Scientist: The target is a UrcA family protein from Sinirhodobacter populi: MAAVRHIAGLVLPALLASGMARAQDAAPEPPKEEIAYLGIETRMIDPELVEMRAALKGGASDEAITAYLRCAVAQYALIRGMDTARQIRTVVSERFGKWTGEAVYMIGKGHPRGFDRVEAQEMVGECAVKGIPTV

The starting binder is this nanobody: QVQLQESGGGLVQAGGSLRLSCAASGTIFSLDDMGWYRQAPGKQREWVAGILFNGVAVYADFVKGRFTISRDNAKNTVFLQMNSLKPEDTAVYYCNRGFFAGSPGNNPWGKGTQVTVSS

Modelled complex:
């Protein structure tokens, strides 16, 4: 008889928890900083070495330009028919809110050992999730 | 520094063809990867196609086989063959170094070449 209160079937709380999840999903996301990605230049310096230049505005630190370069080289490696890249050097500078990265990467096939490697297909997927552009 | 001169644009009816040229001077062109871009009135400049130093080409999805990018490194020239043109292809077309969004600021854009496609 009082079982009707168990309409706490509202137990739909699972659904309401879904609704609460929707409410949680509706929680305002923090404002995103708008990054203007200014493009990627590439130049061959050796059959396995590519020189890259990238620029952006609106980044708070050098991590944004470094991420842009990694995304760019990942896509570049795939376009070259390769599947990996490894950082040789990167120089980052900032002037008047413009971040510039100049890098040299070695691109190749297989899993190069070492520090600062990029698995191209995996990285392109990560970049898409993060909203960092590639070609 | 690289100077860029686009040419070959014009007025064409829908379904027609145009061949654009981009003459580059300055640095060692044959090692640079190059791109074509376009900008319609009131829109942001958008990448159309890119070509690696070795001739490997990539295209934006909207091209759908209608355009072909090529290069002649002996002449420091990049080409864009545009077939099956549509009114939505109307824009100023530019070439530059780079694949995506533009050159990072050291290569100025050329004046471009106007392509107008009438219905």
């Amino acid at each position: 008889m009082a079982a009707v209160r168990h309409i706490a079937g509202l137990v739909l709380p699972a659904l309401l928890a879904s609704g609460m999840a929707r409410a949680q999903d509706a929680a305002p996301e923090p404002p995103k900083e708008e990054i203007a990605y200014l493009g990627i230049e590439t130049r061959m310096i050796d059959p396995e070495l590519v020189e890259m230049r990238a620029a952006l505005k609106g980044g708070a630190s050098d991590e944004a330009i470094t991420a842009y370069l990694r995304c760019a080289v990942a896509q570049y490696a795939l376009i070259r028919g390769m599947d990996t890249a490894r950082q040789i050097r990167t120089v980052v500078s900032e002037r008047f809110g413009k971040w510039t990265g100049e890098a040299v990467y070695m691109i190749g096939k297989g899993h190069p050992r070492g520090f600062d490697r990029v698995e191209a297909q995996e990285m392109v997927g990560e970049c898409a999730v993060k909203g960092i552009p590639t070609v | 520094q690289v100077q860029l001169q686009e040419s070959g644009g014009g007025l064409v009816q829908a379904g027609g063809s145009l061949r654009l040229s981009c003459a580059a001077s300055g640095t060692i062109f044959s090692l640079d990867d190059m791109g074509w871009y376009r900008q319609a009135p009131g829109k942001q400049r958008e990448w159309v196609a890119g070509i690696l130093f070795n001739g490997v080409a990539v295209y934006a999805d909207f091209v759908k086989g209608r355009f072909t990018i090529s290069r002649d490194n002996a002449k420091n020239t990049v080409f864009l063959q545009m077939n099956s043109l549509k009114p939505e292809d109307t824009a100023v077309y530019y070439c530059n170094r780079g694949f995506f969004a533009g050159s990072p600021g050291n290569n100025p854009w050329g004046k471009g070449t106007q392509v107008t496609v009438s219905s």

All structures and binding outcomes here are predictions from modeled complexes, not measurements.

Numbering sequentially along each chain, what happens when the binder takes p.Asp32Pro and p.Asp33Gly in CDR1, plus p.Gly98Ala in CDR3?

Colleague: Asp32 forms a salt bridge with target Arg43, Asp33 hydrogen-bonds to target Thr42 and Tyr76, and Gly98 grazes target Ile40 and Glu41. The predicted effect is strongly negative, and the mutant cannot be placed reliably. Removing both carboxylates while changing backbone flexibility may unsettle CDR1, though no replacement can be blamed individually.

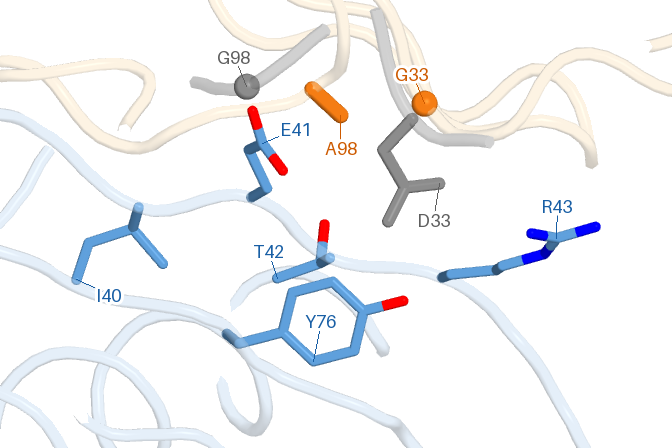
Replacements p.Asp33Gly and p.Gly98Ala overlaid on the earlier pose near target Ile40, Glu41, Thr42, Arg43 and Tyr76, with old side chains gray, new ones orange and target residues blue. Here and below, any dashes link polar atoms that lie close in one sampled model; the discussion ignores those that don't recur across predictions.

Scientist: CDR2's Leu52 rests against target Tyr76, Ile79 and Arg80. What about p.Leu52Phe?

Colleague: It ranks far worse than the start, with no dependable binding arrangement. A rigid aromatic ring is probably too bulky for the space beside that target helix.

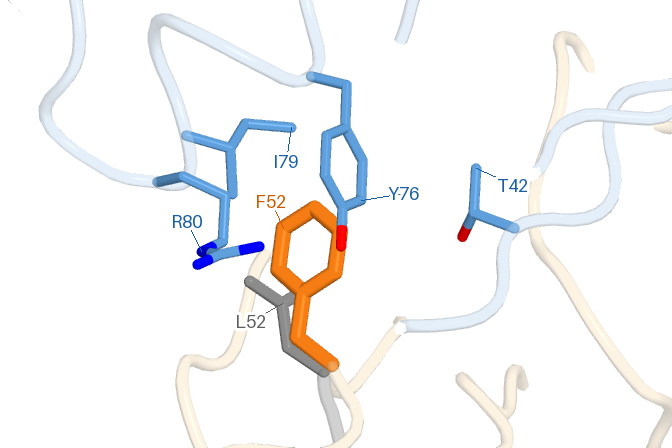
Replacement p.Leu52Phe overlaid on the earlier pose, beside target Tyr76, Ile79 and Arg80.

Scientist: And p.Gly102Ala, where CDR3 brushes target Leu38, Gly39 and Ile40?

Colleague: Predicted affinity falls. Alanine still skims Leu38 and Gly39, and binder Asp33 gains contact with target Tyr76, but binder Pro104 loses target Gly39 and Glu41. The loop may need glycine's flexibility to lie along this strand.

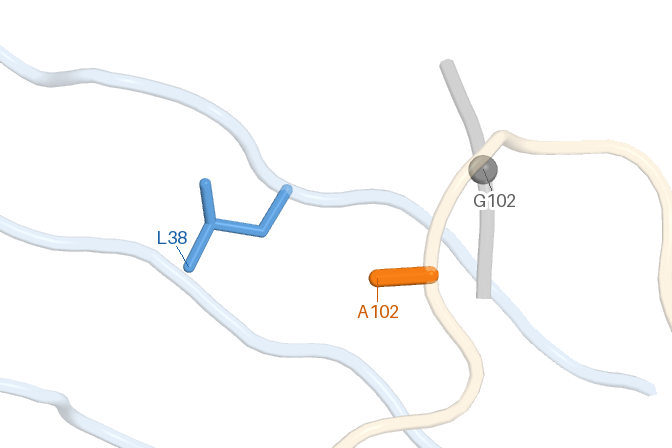
Replacement p.Gly102Ala near target Leu38.

Scientist: How do p.Leu31Gly, p.Asp32Tyr and p.Phe99Leu fare together?

Colleague: Leu31 leans on target Arg43 and makes a backbone hydrogen bond with target Met44, while Asp32 pairs with Arg43. In CDR3, Phe99 touches target Val135 and bonds to target Ile40's backbone. This mutant ranks better and becomes the running best.

Gly31 keeps the Met44 bond, Tyr32 lies against Arg43, and Leu99 meets target Tyr76. Binder Gly102 takes over the Ile40 bond, and binder Arg97 is no longer near the like-charged Arg43. Aromatic rings suit arginine's flat, charged end, and reduced repulsion may help, but the credit belongs to the set.

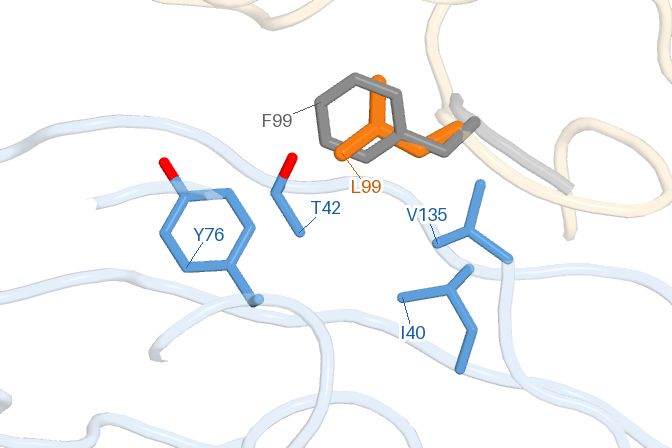
Replacement p.Phe99Leu among target Ile40, Thr42, Tyr76 and Val135.

Scientist: On that design, what do p.Gly31Leu, p.Pro104Asp and p.Gly105Ser do?

Colleague: Gly31 holds target Met44's backbone. In CDR3, Pro104 covers target Gly39 to Glu41 and Arg53 to Ala55, and Gly105 grazes Glu41 and Arg53. The mutant is predicted to bind much more weakly. Leu31 regains target Arg43, but Asp104 reaches only target Leu38, and binder Gly102 and Ser103 lose their hydrogen bonds to Ile40 and Glu41. Exchanging a rigid, nonpolar ring for a charge plausibly unseats the loop.

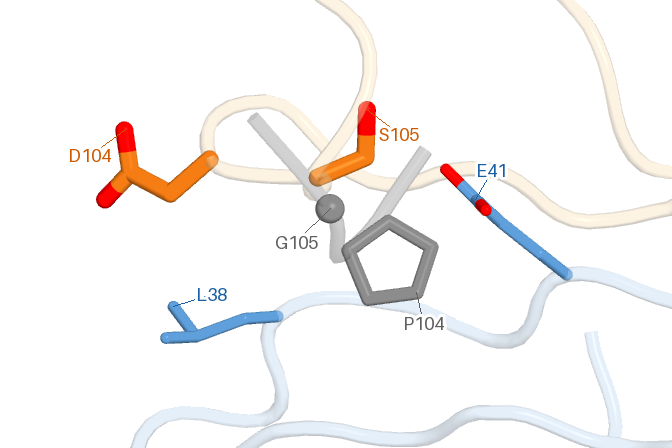
Replacements p.Pro104Asp and p.Gly105Ser near target Leu38 and Glu41, with the old binder overlaid on the new pose.

Scientist: Suppose the replacements are p.Asp33Asn, p.Pro104Gly and p.Gly105Ser?

Colleague: Asp33 bonds to target Thr42 and Tyr76, while Pro104 spans the target strands with Gly105 at their edge. The mutant ranks far below the running best, and its placement is uncertain. Asparagine changes the hydrogen bonding and glycine removes proline's rigidity, so both loops may lose their hold.

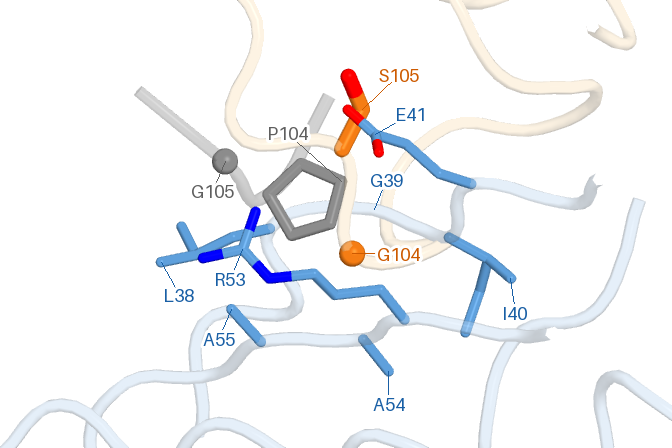
Replacements p.Pro104Gly and p.Gly105Ser overlaid on the earlier pose, near target Leu38 to Glu41 and Arg53 to Ala55.

Scientist: What comes of p.Leu52Ile, p.Leu99Ile and p.Phe100Ser?

Colleague: Leu52 and Leu99 both touch target Tyr76, with Leu52 also meeting Ile79 and Arg80. CDR3's Phe100 nestles among target Ile40, Ala72 and Val135. The predicted effect is negative. Ile52 loses Tyr76, Ile99 adds Val135, and Ser100 hydrogen-bonds to Ile40's backbone as binder Gly102 lets go. Serine probably cannot fill the hydrophobic space the ring occupies, although the isoleucines may contribute.

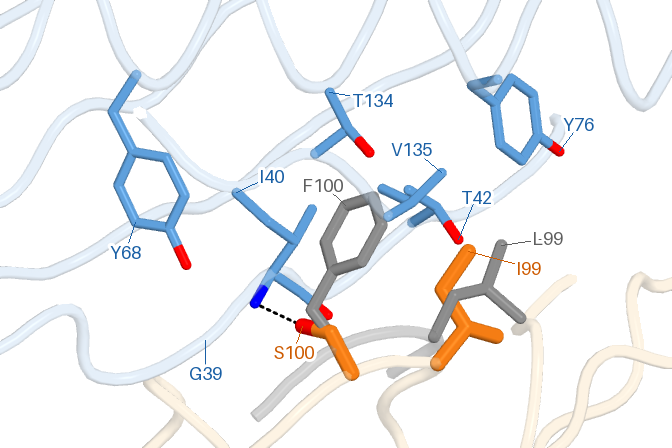
Replacements p.Phe100Ser and p.Leu99Ile among target Ile40, Tyr76 and Val135.

Scientist: Binder Gly105 only skims target Glu41 and Arg53. What does p.Gly105Ala do alone?

Colleague: Predicted affinity is essentially unchanged, so the running best keeps glycine. Alanine brushes target Leu38, and binder Arg97 comes near the like-charged Arg53. This peripheral position seems to tolerate a methyl group without profiting from it.

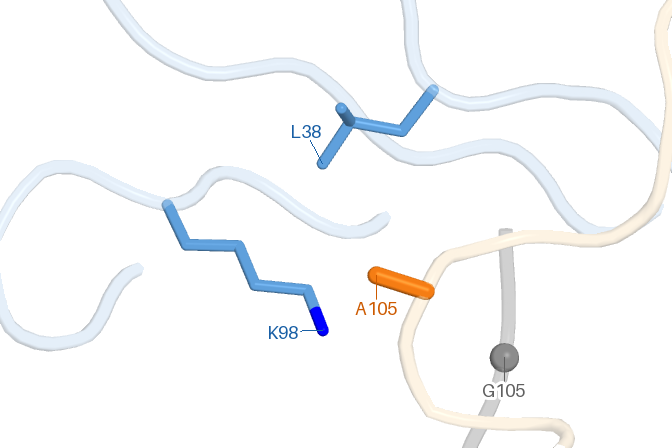
Replacement p.Gly105Ala near target Leu38 and Lys98, with the old binder overlaid on the new pose.

Scientist: How about p.Tyr32Lys, p.Phe53Met and p.Gly105Ser?

Colleague: Tyr32 lies against target Arg43, CDR2's Phe53 touches target Met44 and Arg80, and Gly105 is peripheral. Predicted affinity falls sharply. Lys32 forms a salt bridge with target Glu41, but Met53 finds no lasting partner. Binder Gly31 and Asp33 lose their backbone bonds to target Met44 and Thr42, and Asp33 its bond to target Tyr76. The new charge pair apparently cannot compensate for a displaced CDR1.

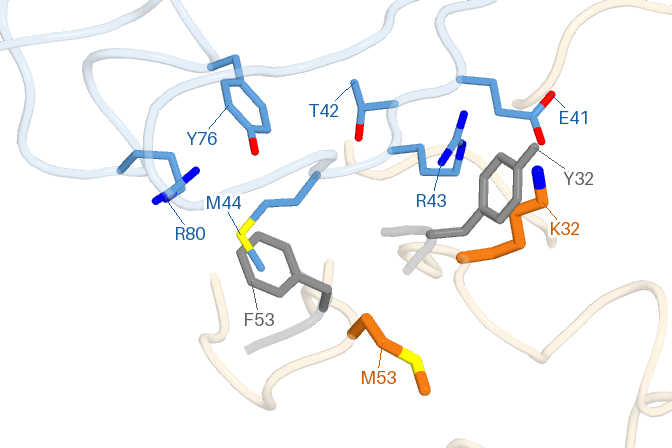
Replacements p.Tyr32Lys and p.Phe53Met near target Glu41, Arg43, Met44 and Arg80.

Scientist: Val58 in CDR2 contacts target Ile79. What is the effect of p.Val58His?

Colleague: It ranks worse. Histidine keeps Ile79 and adds target Val135, but binder Asp33 loses its bond to target Tyr76, and binder Phe53 leaves target Met44 and Arg80. A larger, more polar ring on this hydrophobic patch may shift the neighboring loops.

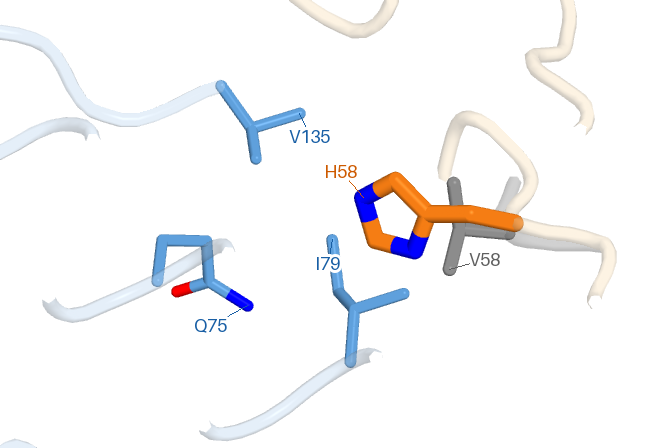
Replacement p.Val58His beside target Gln75, Ile79 and Val135.

Scientist: And p.Phe53Tyr, adding a hydroxyl to the ring that meets target Met44 and Arg80?

Colleague: It ranks about level with the running best and is not carried forward. Tyr53 has no persistent target contact, and binder framework residue Trp47 loses target Val135. That suggests these particular contacts contribute little.

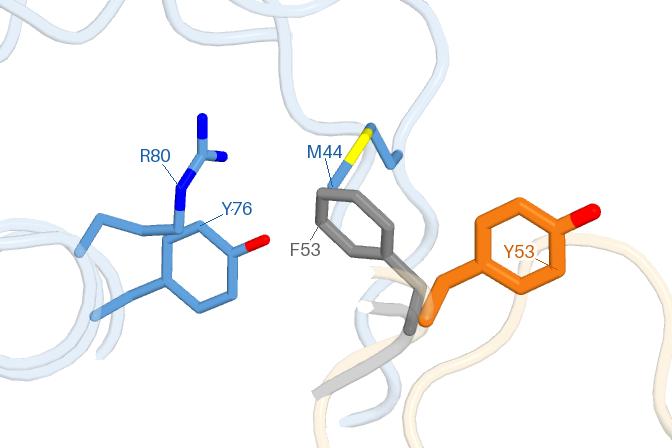
Replacement p.Phe53Tyr near target Met44, Tyr76 and Arg80.

Scientist: What follows from p.Gly31Ser, p.Tyr32Ser and p.Gly98Gln?

Colleague: Gly31 and Tyr32 engage target Met44 and Arg43, respectively, and Gly98 sits lightly against target Ile40 and Glu41. The predicted effect is severely negative, leaving no trustworthy pose. Serine gives up the aromatic surface at 32, and glutamine may crowd the strand, but these possibilities cannot be separated.

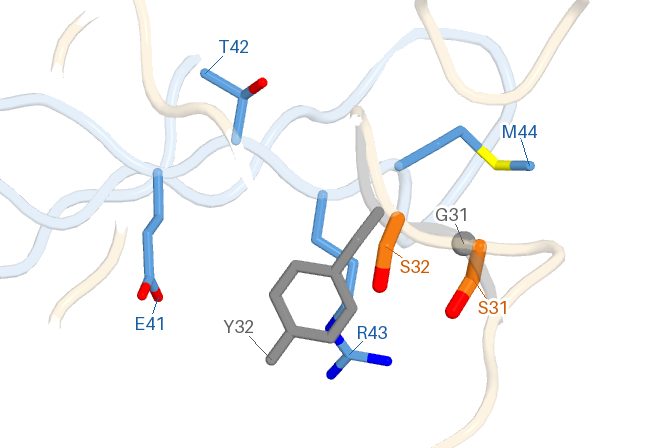
Replacements p.Gly31Ser and p.Tyr32Ser overlaid on the earlier pose, beside target Glu41 to Met44.

Scientist: What if we combine p.Tyr32Gly, p.Phe53Met and p.Phe100Tyr?

Colleague: The original rings contact the target at Arg43 for Tyr32, Met44 and Arg80 for Phe53, and Ile40, Ala72 and Val135 for Phe100. This mutant ranks much worse, and its position on the target is unresolved. Glycine strips away the cover on Arg43, while tyrosine may push a hydroxyl into nonpolar surroundings. Either could matter.

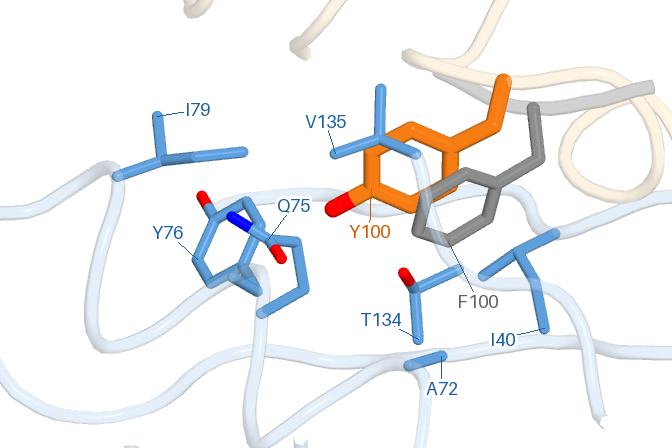
Replacement p.Phe100Tyr overlaid on the earlier pose, among target Ile40, Ala72, Tyr76, Ile79 and Val135.

Scientist: Back at binder Leu52, against target Tyr76, Ile79 and Arg80, what does p.Leu52Val do?

Colleague: Predicted affinity rises, making this the running best. Valine retains only Arg80, binder Phe53 loses that residue, and binder Asn54 gains target Met44. Taken with the phenylalanine result, this suggests a tight spot where a smaller side chain lets CDR2 settle more comfortably.

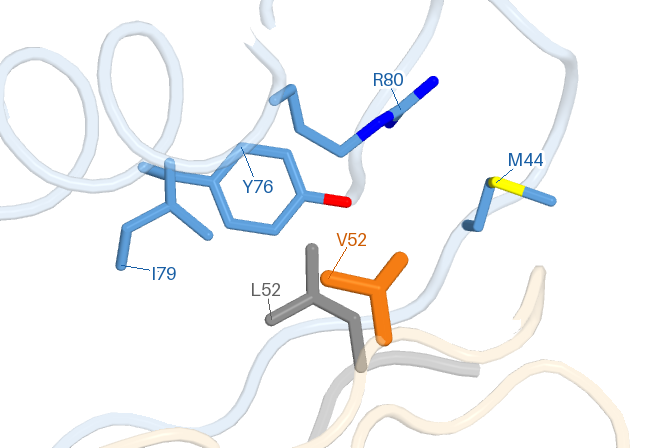
Replacement p.Leu52Val near target Met44, Tyr76, Ile79 and Arg80.

Scientist: With Val52 in place, what about p.Val56Ile, p.Asn106Met and p.Asn107Gly?

Colleague: CDR2's Val56 just brushes target Ile79, and neither CDR3 asparagine holds the target consistently. The mutant is predicted to bind more tightly and becomes the running best. Ile56 reaches target Arg80, Met106 stretches along target Leu38 to Glu41, and Gly107 grazes Glu41. Binder Phe100 gains target Ile40, Thr42 and Tyr76 while leaving Val135. Added nonpolar contact along the strand is a plausible reason, though methionine's share is not isolated.

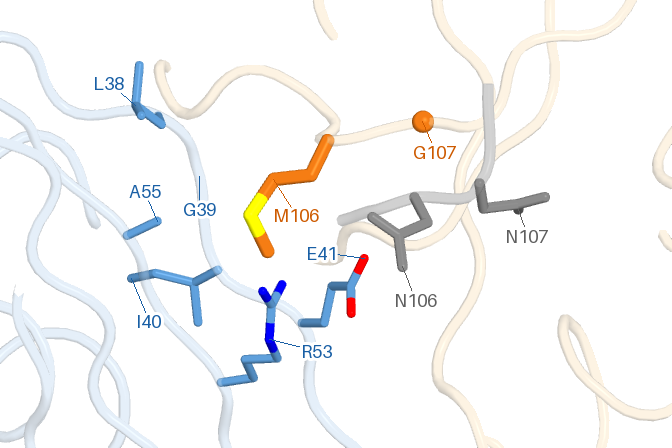
Replacements p.Asn106Met and p.Asn107Gly near target Leu38 to Glu41, with the old binder overlaid on the new pose.

Scientist: And p.Gly31Pro, p.Ile56Asn and p.Gly105Asp on that design?

Colleague: Gly31 bonds to target Met44, Ile56 rests on target Arg80, and Gly105 skims target Leu38. Predicted affinity falls steeply. Pro31 keeps its backbone bond and adds target Arg43, Asn56 bonds to target Ile79's backbone, and Asp105 pairs with target Lys98. Meanwhile, binder Asn54, Phe100 and Ser103 lose target Met44, Thr42 and Tyr68, respectively. The new polar pairs may not repay the cost of shedding water, but the contacts do not clearly explain so large a drop.

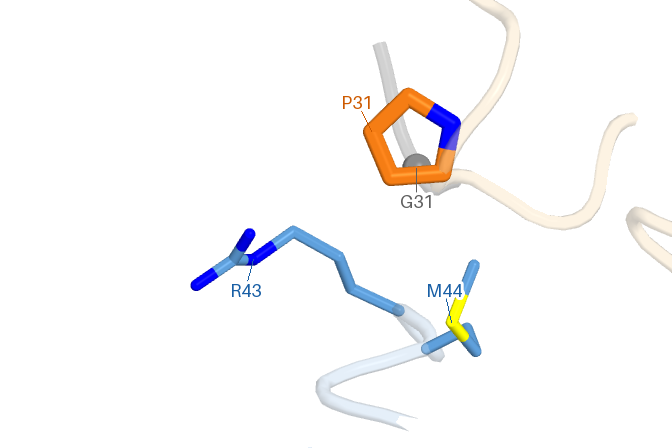
Replacement p.Gly31Pro beside target Arg43 and Met44.

Scientist: Which design comes out best overall?

Colleague: The one carrying p.Leu31Gly, p.Asp32Tyr, p.Leu52Val, p.Val56Ile, p.Phe99Leu, p.Asn106Met and p.Asn107Gly. It ranks far better than the start, and its interface is predicted with confidence.

Its sequence is: QVQLQESGGGLVQAGGSLRLSCAASGTIFSGYDMGWYRQAPGKQREWVAGIVFNGIAVYADFVKGRFTISRDNAKNTVFLQMNSLKPEDTAVYYCNRGLFAGSPGMGPWGKGTQVTVSS

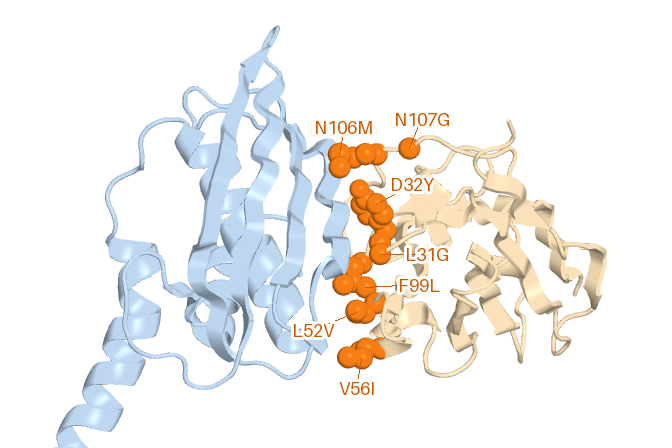
The whole final complex, with the target pale blue, the binder pale orange and side chains differing from the start as orange spheres.

Scientist: So what does this target want from a binder?

Colleague: The predictions favor gripping both its Leu38 to Met44 strand and its helical face around Tyr76, Ile79 and Arg80. Along the strand, binder Gly31 and Asp33 supply backbone hydrogen bonds, Tyr32 offers an aromatic face to target Arg43, and Arg97 supplies a positive charge for target Glu41. Binder Pro104 and Met106 add nonpolar cover, with flexible glycine preferred at 102.

Toward the helix, they favor hydrophobic binder side chains: Phe100 bridging strand and helix, Leu99 beside it, Ile56, and compact valines at 52 and 58. Binder positions 53 and 105 tolerate tyrosine and alanine without predicted gain.

They argue against phenylalanine at 52, histidine at 58 and alanine at 102. Replacing binder Asp33, Gly98, Phe100 or Pro104 also looks risky, though that evidence comes only from combined replacements. A new salt bridge is no reason to expect tighter binding when it comes with lost backbone bonds or nonpolar contact.